The target was a hemerythrin domain-containing protein from Ferrovibrio sp.

Target sequence: MEFTAMSVFKLPAAAEFGLDAIDTEHREIADSINACVEMAAKVTTRLDLMLFHDLRQKMADHFLHEETIMQQAGFPWLSEHQAHHQKILVRLAALVTQCGDKGGIELVDLAAMFESLIDDVLRADLAFKTFLYEKNLLR

Starting minibinder sequence: NERIEAIKFFFERMFLIRAALGRKPGESDEEFKKRLREKYEKKMKDIIADLKRKYPKLSKEFLEELEKELRKVIDKVLAEI

Folding the sequences together gives this model.
């Protein structure tokens, strides 16, 4: 089983959140994760760190944007979701440090990161999308 | 149900990533499959509990169908290891 672009790179229509900007950000983050995986197989410490810093920035921007939409909609579970976002960002910061120290990244640590990201998208789809639907804020 | 299909997709992707990359050194196929099943049965229960807590108006039928479908994903992925 390939831990590659095929695993993450394209969300099916059923998995789309339904907000164009958020869905675009999910796809862009998936692309960045796939790039990180591909570069982990090529050991260039400087390049690997730049990709992880870029991913970290994209994730931070996405999380802030998502939280802003949740706040504007009055999502009652916002604080819980923000806590999940912080755990992911802490994990990514740790991976950046590990990459600098070891000259590369362990696949088991990438797998944990991907699982956390996918779980975050799942939790948003379960909770926030349902909330918007019940409030007639999605069609 | 489109929501169930979305949940299945994400659940399967998490599971596939752990199946591909999560084996411990020296772990047999049977030990690995047992640990993965236990992990993902727990994750399934956590997902369902989260839905029940946040959306108590969700029907019993929806939650039963979701559990049924997630168990199929668990069985499918483990059979492919």
């Amino acid at each position: 089983m390939e831990f590659t672009a095929m695993s993450v790179f394209k969300l099916p229509a059923a998995a789309e959140f339904g907000l164009d900007a958020i869905d675009t950000e999910h796809r862009e983050i998936a692309d960045s994760i796939n790039a990180c995986v591909e570069m982990a197989a090529k050991v260039t410490t400087r390049l690997d760190l730049m990709l992880f810093h870029d991913l970290r920035q994209k994730m931070a921007d996405h999380f802030l944007h998502e939280e802003t939409i949740m706040q504007q909609a009055g999502f009652p579970w916002l604080s819980e979701h923000q806590a999940h976002h912080q755990k992911i960002l802490v994990r990514l910061a740790a991976l950046v440090t590990q990459c600098g120290d070891k000259g590369g990244i362990e696949l088991v640590d990438l797998a944990a990161m991907f699982e956390s990201l996918i779980d975050d998208v799942l939790r948003a789809d379960l909770a926030f999308k349902t909330f918007l639907y019940e409030k007639n804020l999605l069609r | 149900n489109e929501r169930i299909e979305a949940i299945k997709f994400f659940f399967e992707r998490m599971f596939l990533i752990r199946a591909a990359l999560g084996r411990k050194p020296g772990e047999s196929d049977e030990e690995f499959k047992k640990r993965l099943r236990e992990k993902y049965e727990k994750k399934m229960k956590d997902i369902i509990a989260d839905l029940k807590r946040k959306y108590p108006k969700l029907s019993k039928e929806f939650l039963e169908e979701l559990e049924k479908e997630l168990r199929k994903v668990i069985d499918k992925v483990l059979a492919e290891i």

All structures and binding outcomes here were predicted computationally, and none was measured.

R13Q/L51I increased predicted affinity over the starting design and became the reference, the design to beat. In binder helix 2, I51 kept the leucine's contact with target L126 and also reached A127, so the branched side chain may have fitted this surface better. Position 13 in helix 1 only grazed target I118 with either residue, and binder D50 lost its salt bridge to target R123.

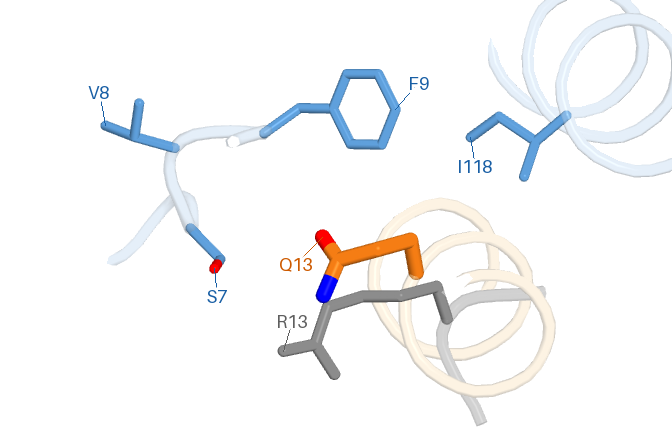
R13Q near target V8, F9 and I118, with the old side chain in gray, the new one in orange and target residues in blue. In every panel, a dashed line is a polar contact in that particular model; the description keeps to bonds found in a majority of the models.

F9Y/I17Y/Y55I left predicted affinity essentially unchanged, and the reference stayed. In helix 1, Y9 gained a hydrogen bond to the target K10 backbone, and Y17 spread across target M6, V37, F114 and I118. In the loop after helix 2, however, I55 lost the tyrosine's hydrogen bonds and its contacts with target F131 and E134. Gains and losses may have cancelled.

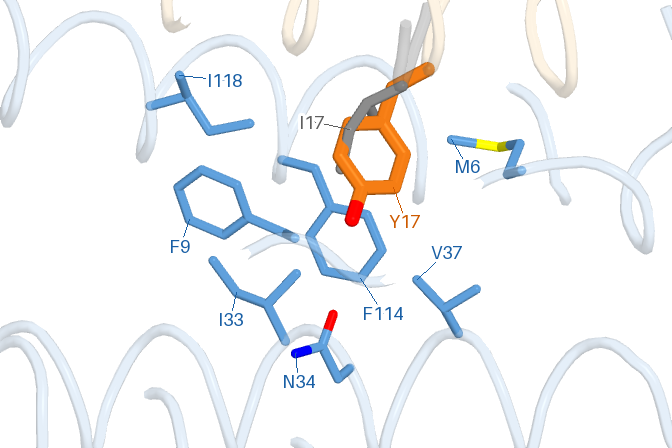
I17Y among target M6, V37, F114 and I118.

M14H/Y55L underperformed the reference in silico. H14 stayed against target E115 and I118 and hydrogen-bonded to D119, but L55 fell short of target F131 and E134, and the binder shifted. Because the previous mutant had tolerated a similar loss at position 55, replacing the flexible, nonpolar M14 may have contributed.

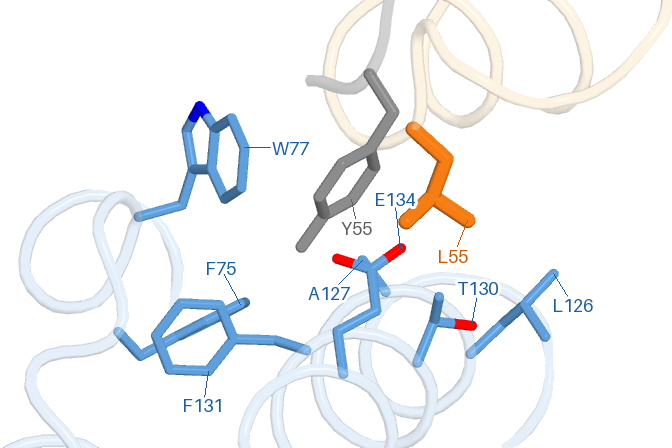
Y55L beside target A127, T130, F131 and E134.

M14S/R18N/K54Y was expected to reduce affinity greatly. Of the methionine's target partners E115, I118 and D119, the small S14 retained only I118. Binder N18 and Y54 replaced salt bridges to target E115 and E80, respectively, with hydrogen bonds. Thinner packing and the removal of two positive charges facing acidic residues could both have mattered.

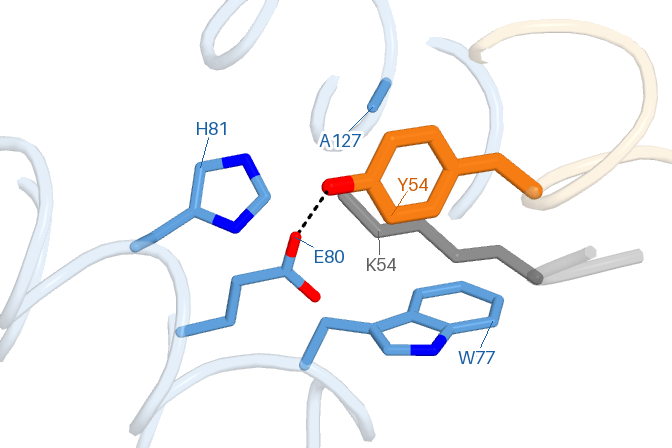
K54Y next to target W77 and E80.

R18Q/Y40F/Y55F outperformed the reference in silico and replaced it. F55 gave up hydrogen bonds to the target backbone but kept the ring's contacts with A127, T130, F131 and E134 and added W77, suggesting that this site needed no hydroxyl. Around target E115, binder Q18 made a hydrogen bond in place of a salt bridge, F40 lost the tyrosine's hydrogen bond, and K43 formed a new salt bridge that may have compensated.

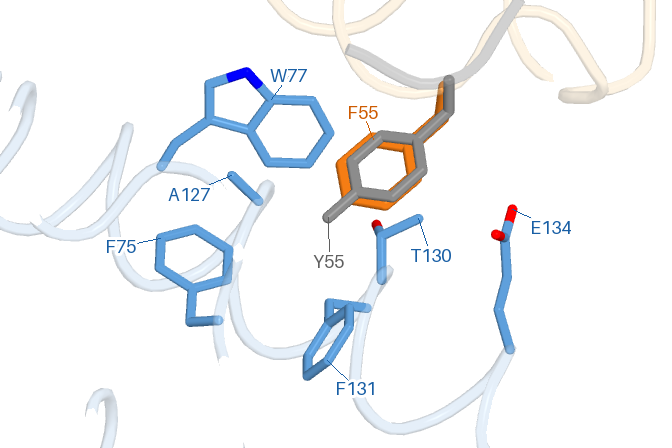
Y55F among target W77, A127, T130, F131 and E134.

Predicted affinity decreased sharply with M14R/I51L. The mutant could not be placed reliably on the target, so its contacts were unknown. In the reference, M14 lay against target E115, I118 and D119, and I51 against L126 and A127. Since the starting design had accommodated L51, a charged arginine beside target I118 was the likelier problem, despite the acids nearby.

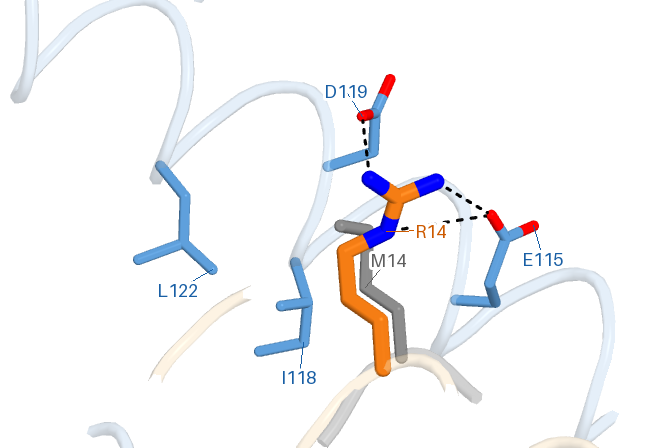
M14R near target E115, I118, D119 and L122.

F10R/A20K was expected to enhance affinity and was carried forward as the reference. R10 preserved the phenylalanine's contacts with target I118, V121 and L122 while forming a salt bridge to D125. K20, where alanine had no stable partner, lay against target V37 and paired with E38. Both helix 1 side chains apparently suited a nonpolar patch edged by an acid, offering a long aliphatic stem with a positive tip. Binder Q13 also gained hydrogen bonds to target N34 and the A30 backbone.

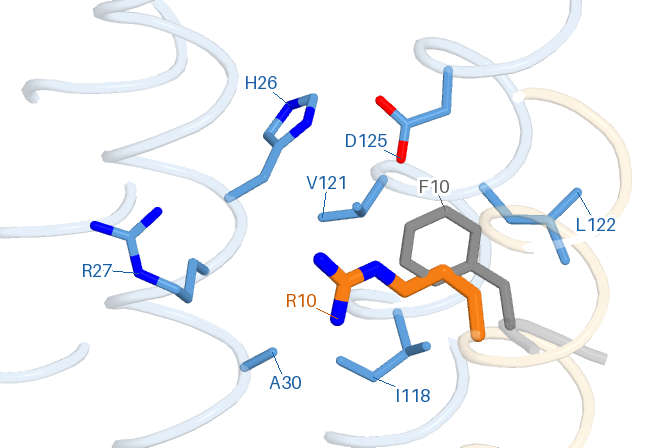
F10R beside target I118, V121, L122 and D125.

Q18A/I47D underperformed this new reference by a wide margin in silico. A18 could not make the glutamine's hydrogen bonds to target E115 and the A111 backbone. In helix 2, D47 traded the isoleucine's contact with target L122 for L126 and brought a negative charge close to D119. Charge repulsion probably compounded the loss of hydrogen bonds, which included those of binder Q13.

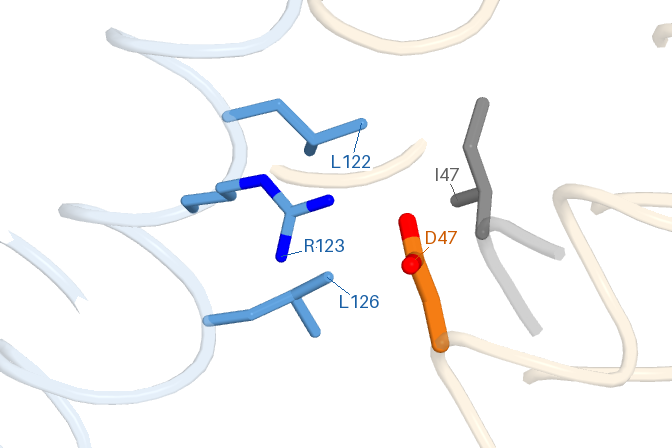
I47D near target L122, R123 and L126.

With R23M/D46Y/K54R, predicted affinity decreased steeply. Loop position 23 still only brushed target V108, Y46 settled against target R123, and R54 kept the lysine's interactions with target W77 and E80. Elsewhere, binder R53 lost its salt bridge to target E80, and K43 its packing against E115. These modest changes did not clearly explain so large a drop.

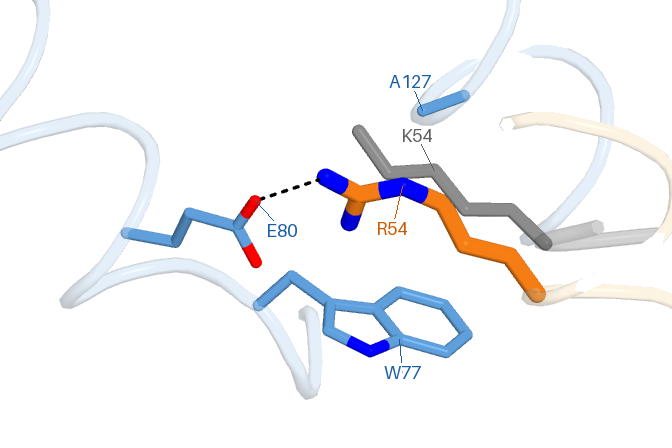
K54R beside target W77, E80 and A127.

A large reduction in affinity was expected for F11Y/F40G. Y11 made closer contact with target L122, while G40 gave up only a marginal contact with target E115. Yet binder K20 lost its salt bridge to target E38, and Q13 its bond to the A30 backbone. Replacing a bulky ring with glycine may have destabilized helix 2 and disturbed the interface indirectly.

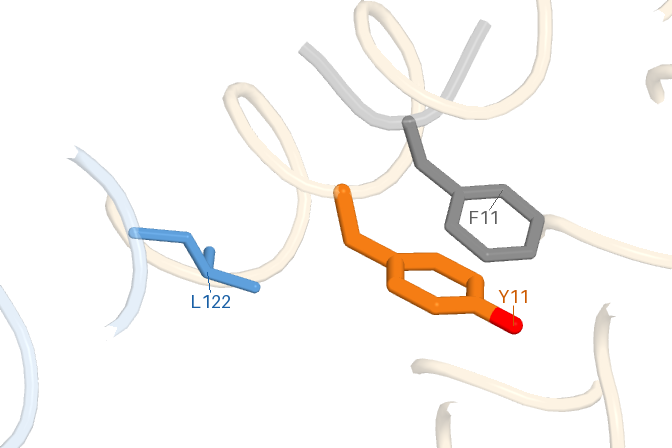
F11Y next to target L122.

I7R/G22A/R23Q strongly underperformed in silico, yielding no dependable model of the complex. In the reference, I7 in helix 1 rested on target L122, D125 and L126, whereas loop residues G22 and R23 merely skimmed the surface near target V108. A charge against the two leucines was a plausible cause, although losing glycine could also have strained the loop.

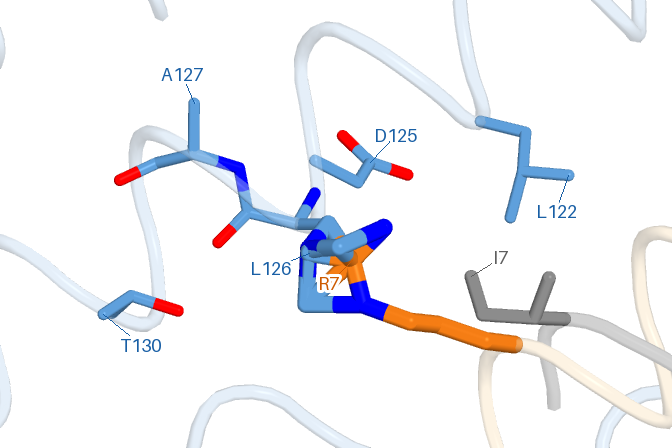
I7R among target L122, D125 and L126.

I7K/Q13I/K54M greatly decreased predicted affinity, and its binding arrangement was uncertain. It again put a charge at position 7. It also removed the amide with which Q13 bonded to target A30 and N34, and the charge with which K54 paired with target E80. Any of the three mutations could have contributed.

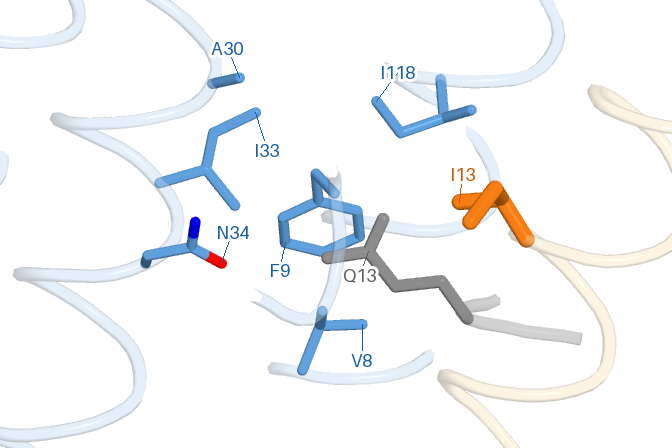
Q13I near target A30, N34 and I118.

R3Q/F55W was expected to reduce affinity substantially. Early in helix 1, the shorter Q3 lost the arginine's hydrogen bond to target T130 and its contact with Y133. W55 hydrogen-bonded to target E134 but no longer lay against W77 or F131. The binder moved and Q13 lost its hydrogen bonds, perhaps because the indole was too bulky for the site or because R3 had anchored the helix.

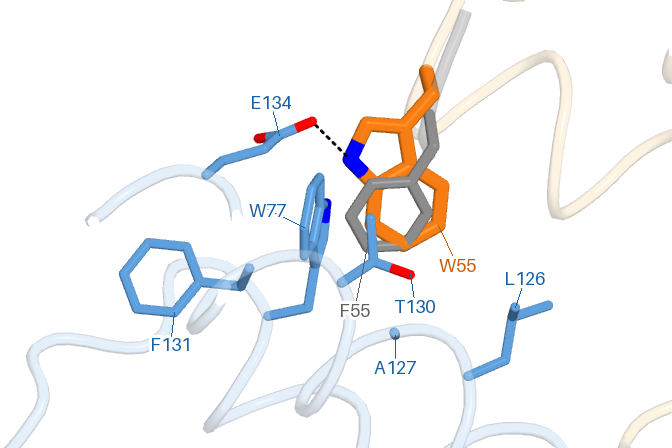
F55W among target W77, T130, F131 and E134.

Predicted affinity decreased for R10M/L63Y. M10 retained contact with target I118, V121 and L122 and added target F9, but could not form the salt bridge to D125, and binder Q13 lost its hydrogen bonds. Position 63 in helix 3 had no consistent target contact with either residue. This suggested that R10's charge mattered beyond its packing, though an effect of Y63 on the fold remained possible.

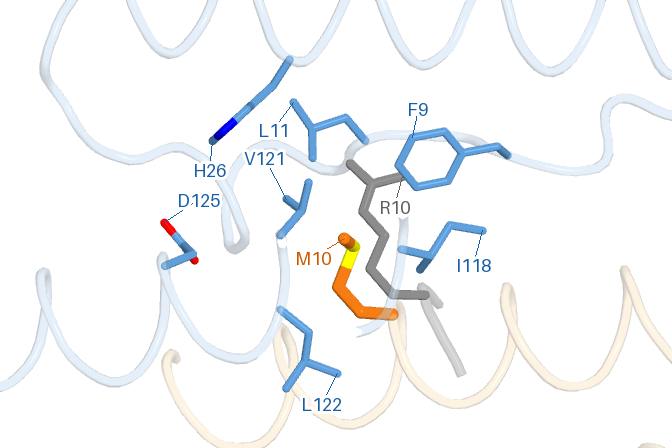
R10M beside target F9, I118, V121, L122 and D125.

In silico, I51T/R53L/L58V underperformed the reference heavily. The smaller, polar T51 hardly reached target L126 and lost A127, while L53 forfeited the salt bridge to target E80. In the loop, V58 only grazed target T130, where leucine had packed. Together, these mutations probably loosened the end of helix 2 and the adjoining loop.

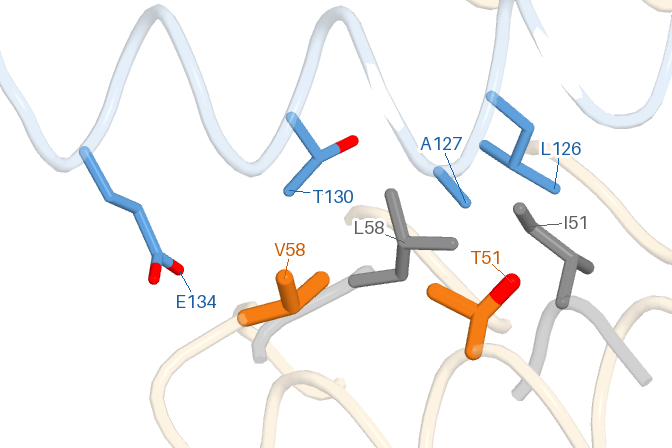
I51T/L58V near target L126, A127, T130 and E134.

A6E/F40L/K54R brought a large decrease in predicted affinity, with no trustworthy placement from which to read new contacts. A6 had sat at the edge of target D125, so glutamate there might have been repelled. Position 40 again lost its ring, and K54R recurred beside target W77 and E80, but the three effects could not be separated.

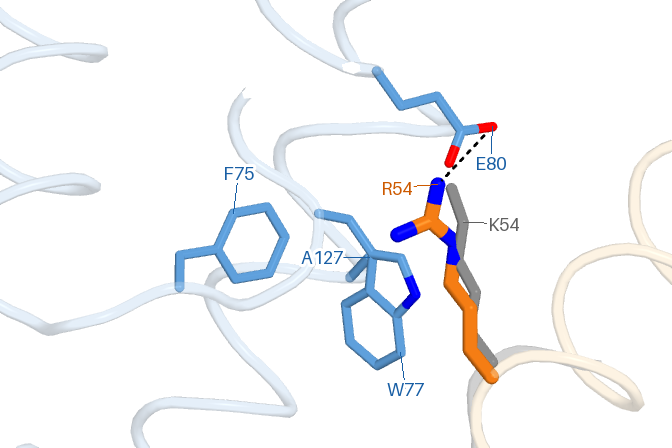
K54R with target F75, W77, E80 and A127.

The best design overall was the reference established by F10R/A20K. It carried F10R/R13Q/R18Q/A20K/Y40F/L51I/Y55F and far outperformed the starting design in silico.

Final sequence: NERIEAIKFRFEQMFLIQAKLGRKPGESDEEFKKRLREKFEKKMKDIIADIKRKFPKLSKEFLEELEKELRKVIDKVLAEI

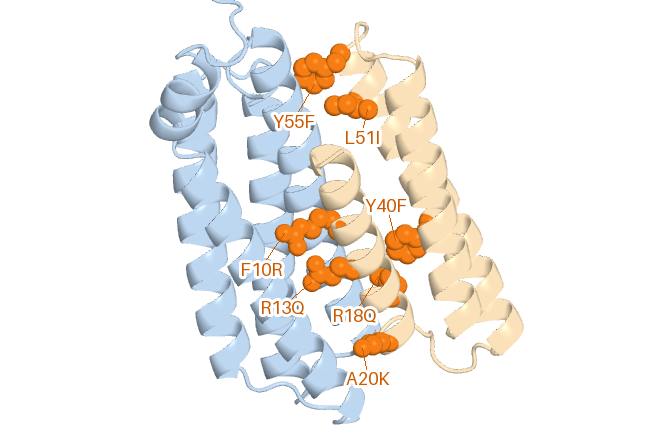
The final complex, with the target in pale blue, the binder in pale orange and side chains that differ from the start as orange spheres.

The predictions favored a binder that covered the target's nonpolar stretch from F114 to L126 and met the surrounding acids with positive charges. On helix 1, this meant hydrophobic I7, M14 and I17, long basic residues at positions 10 and 20 for target D125 and E38, and hydrogen bonding from R3, Q13 and Q18. On helix 2, it meant nonpolar I47 and I51 against target L122 and L126, K39 and K43 near target E115, and R53 and K54 near target E80. The best design also kept an aromatic ring at position 40 and placed F55 against target W77 and F131.

Because mutations were always combined, these individual preferences were inferences. The predictions disfavored mutants with a charge at position 7 or 47, a polar replacement for M14 or I51, an acid near target D119 or D125, a nonaromatic residue at 40, tryptophan at 55, or a replacement for R10 or K54.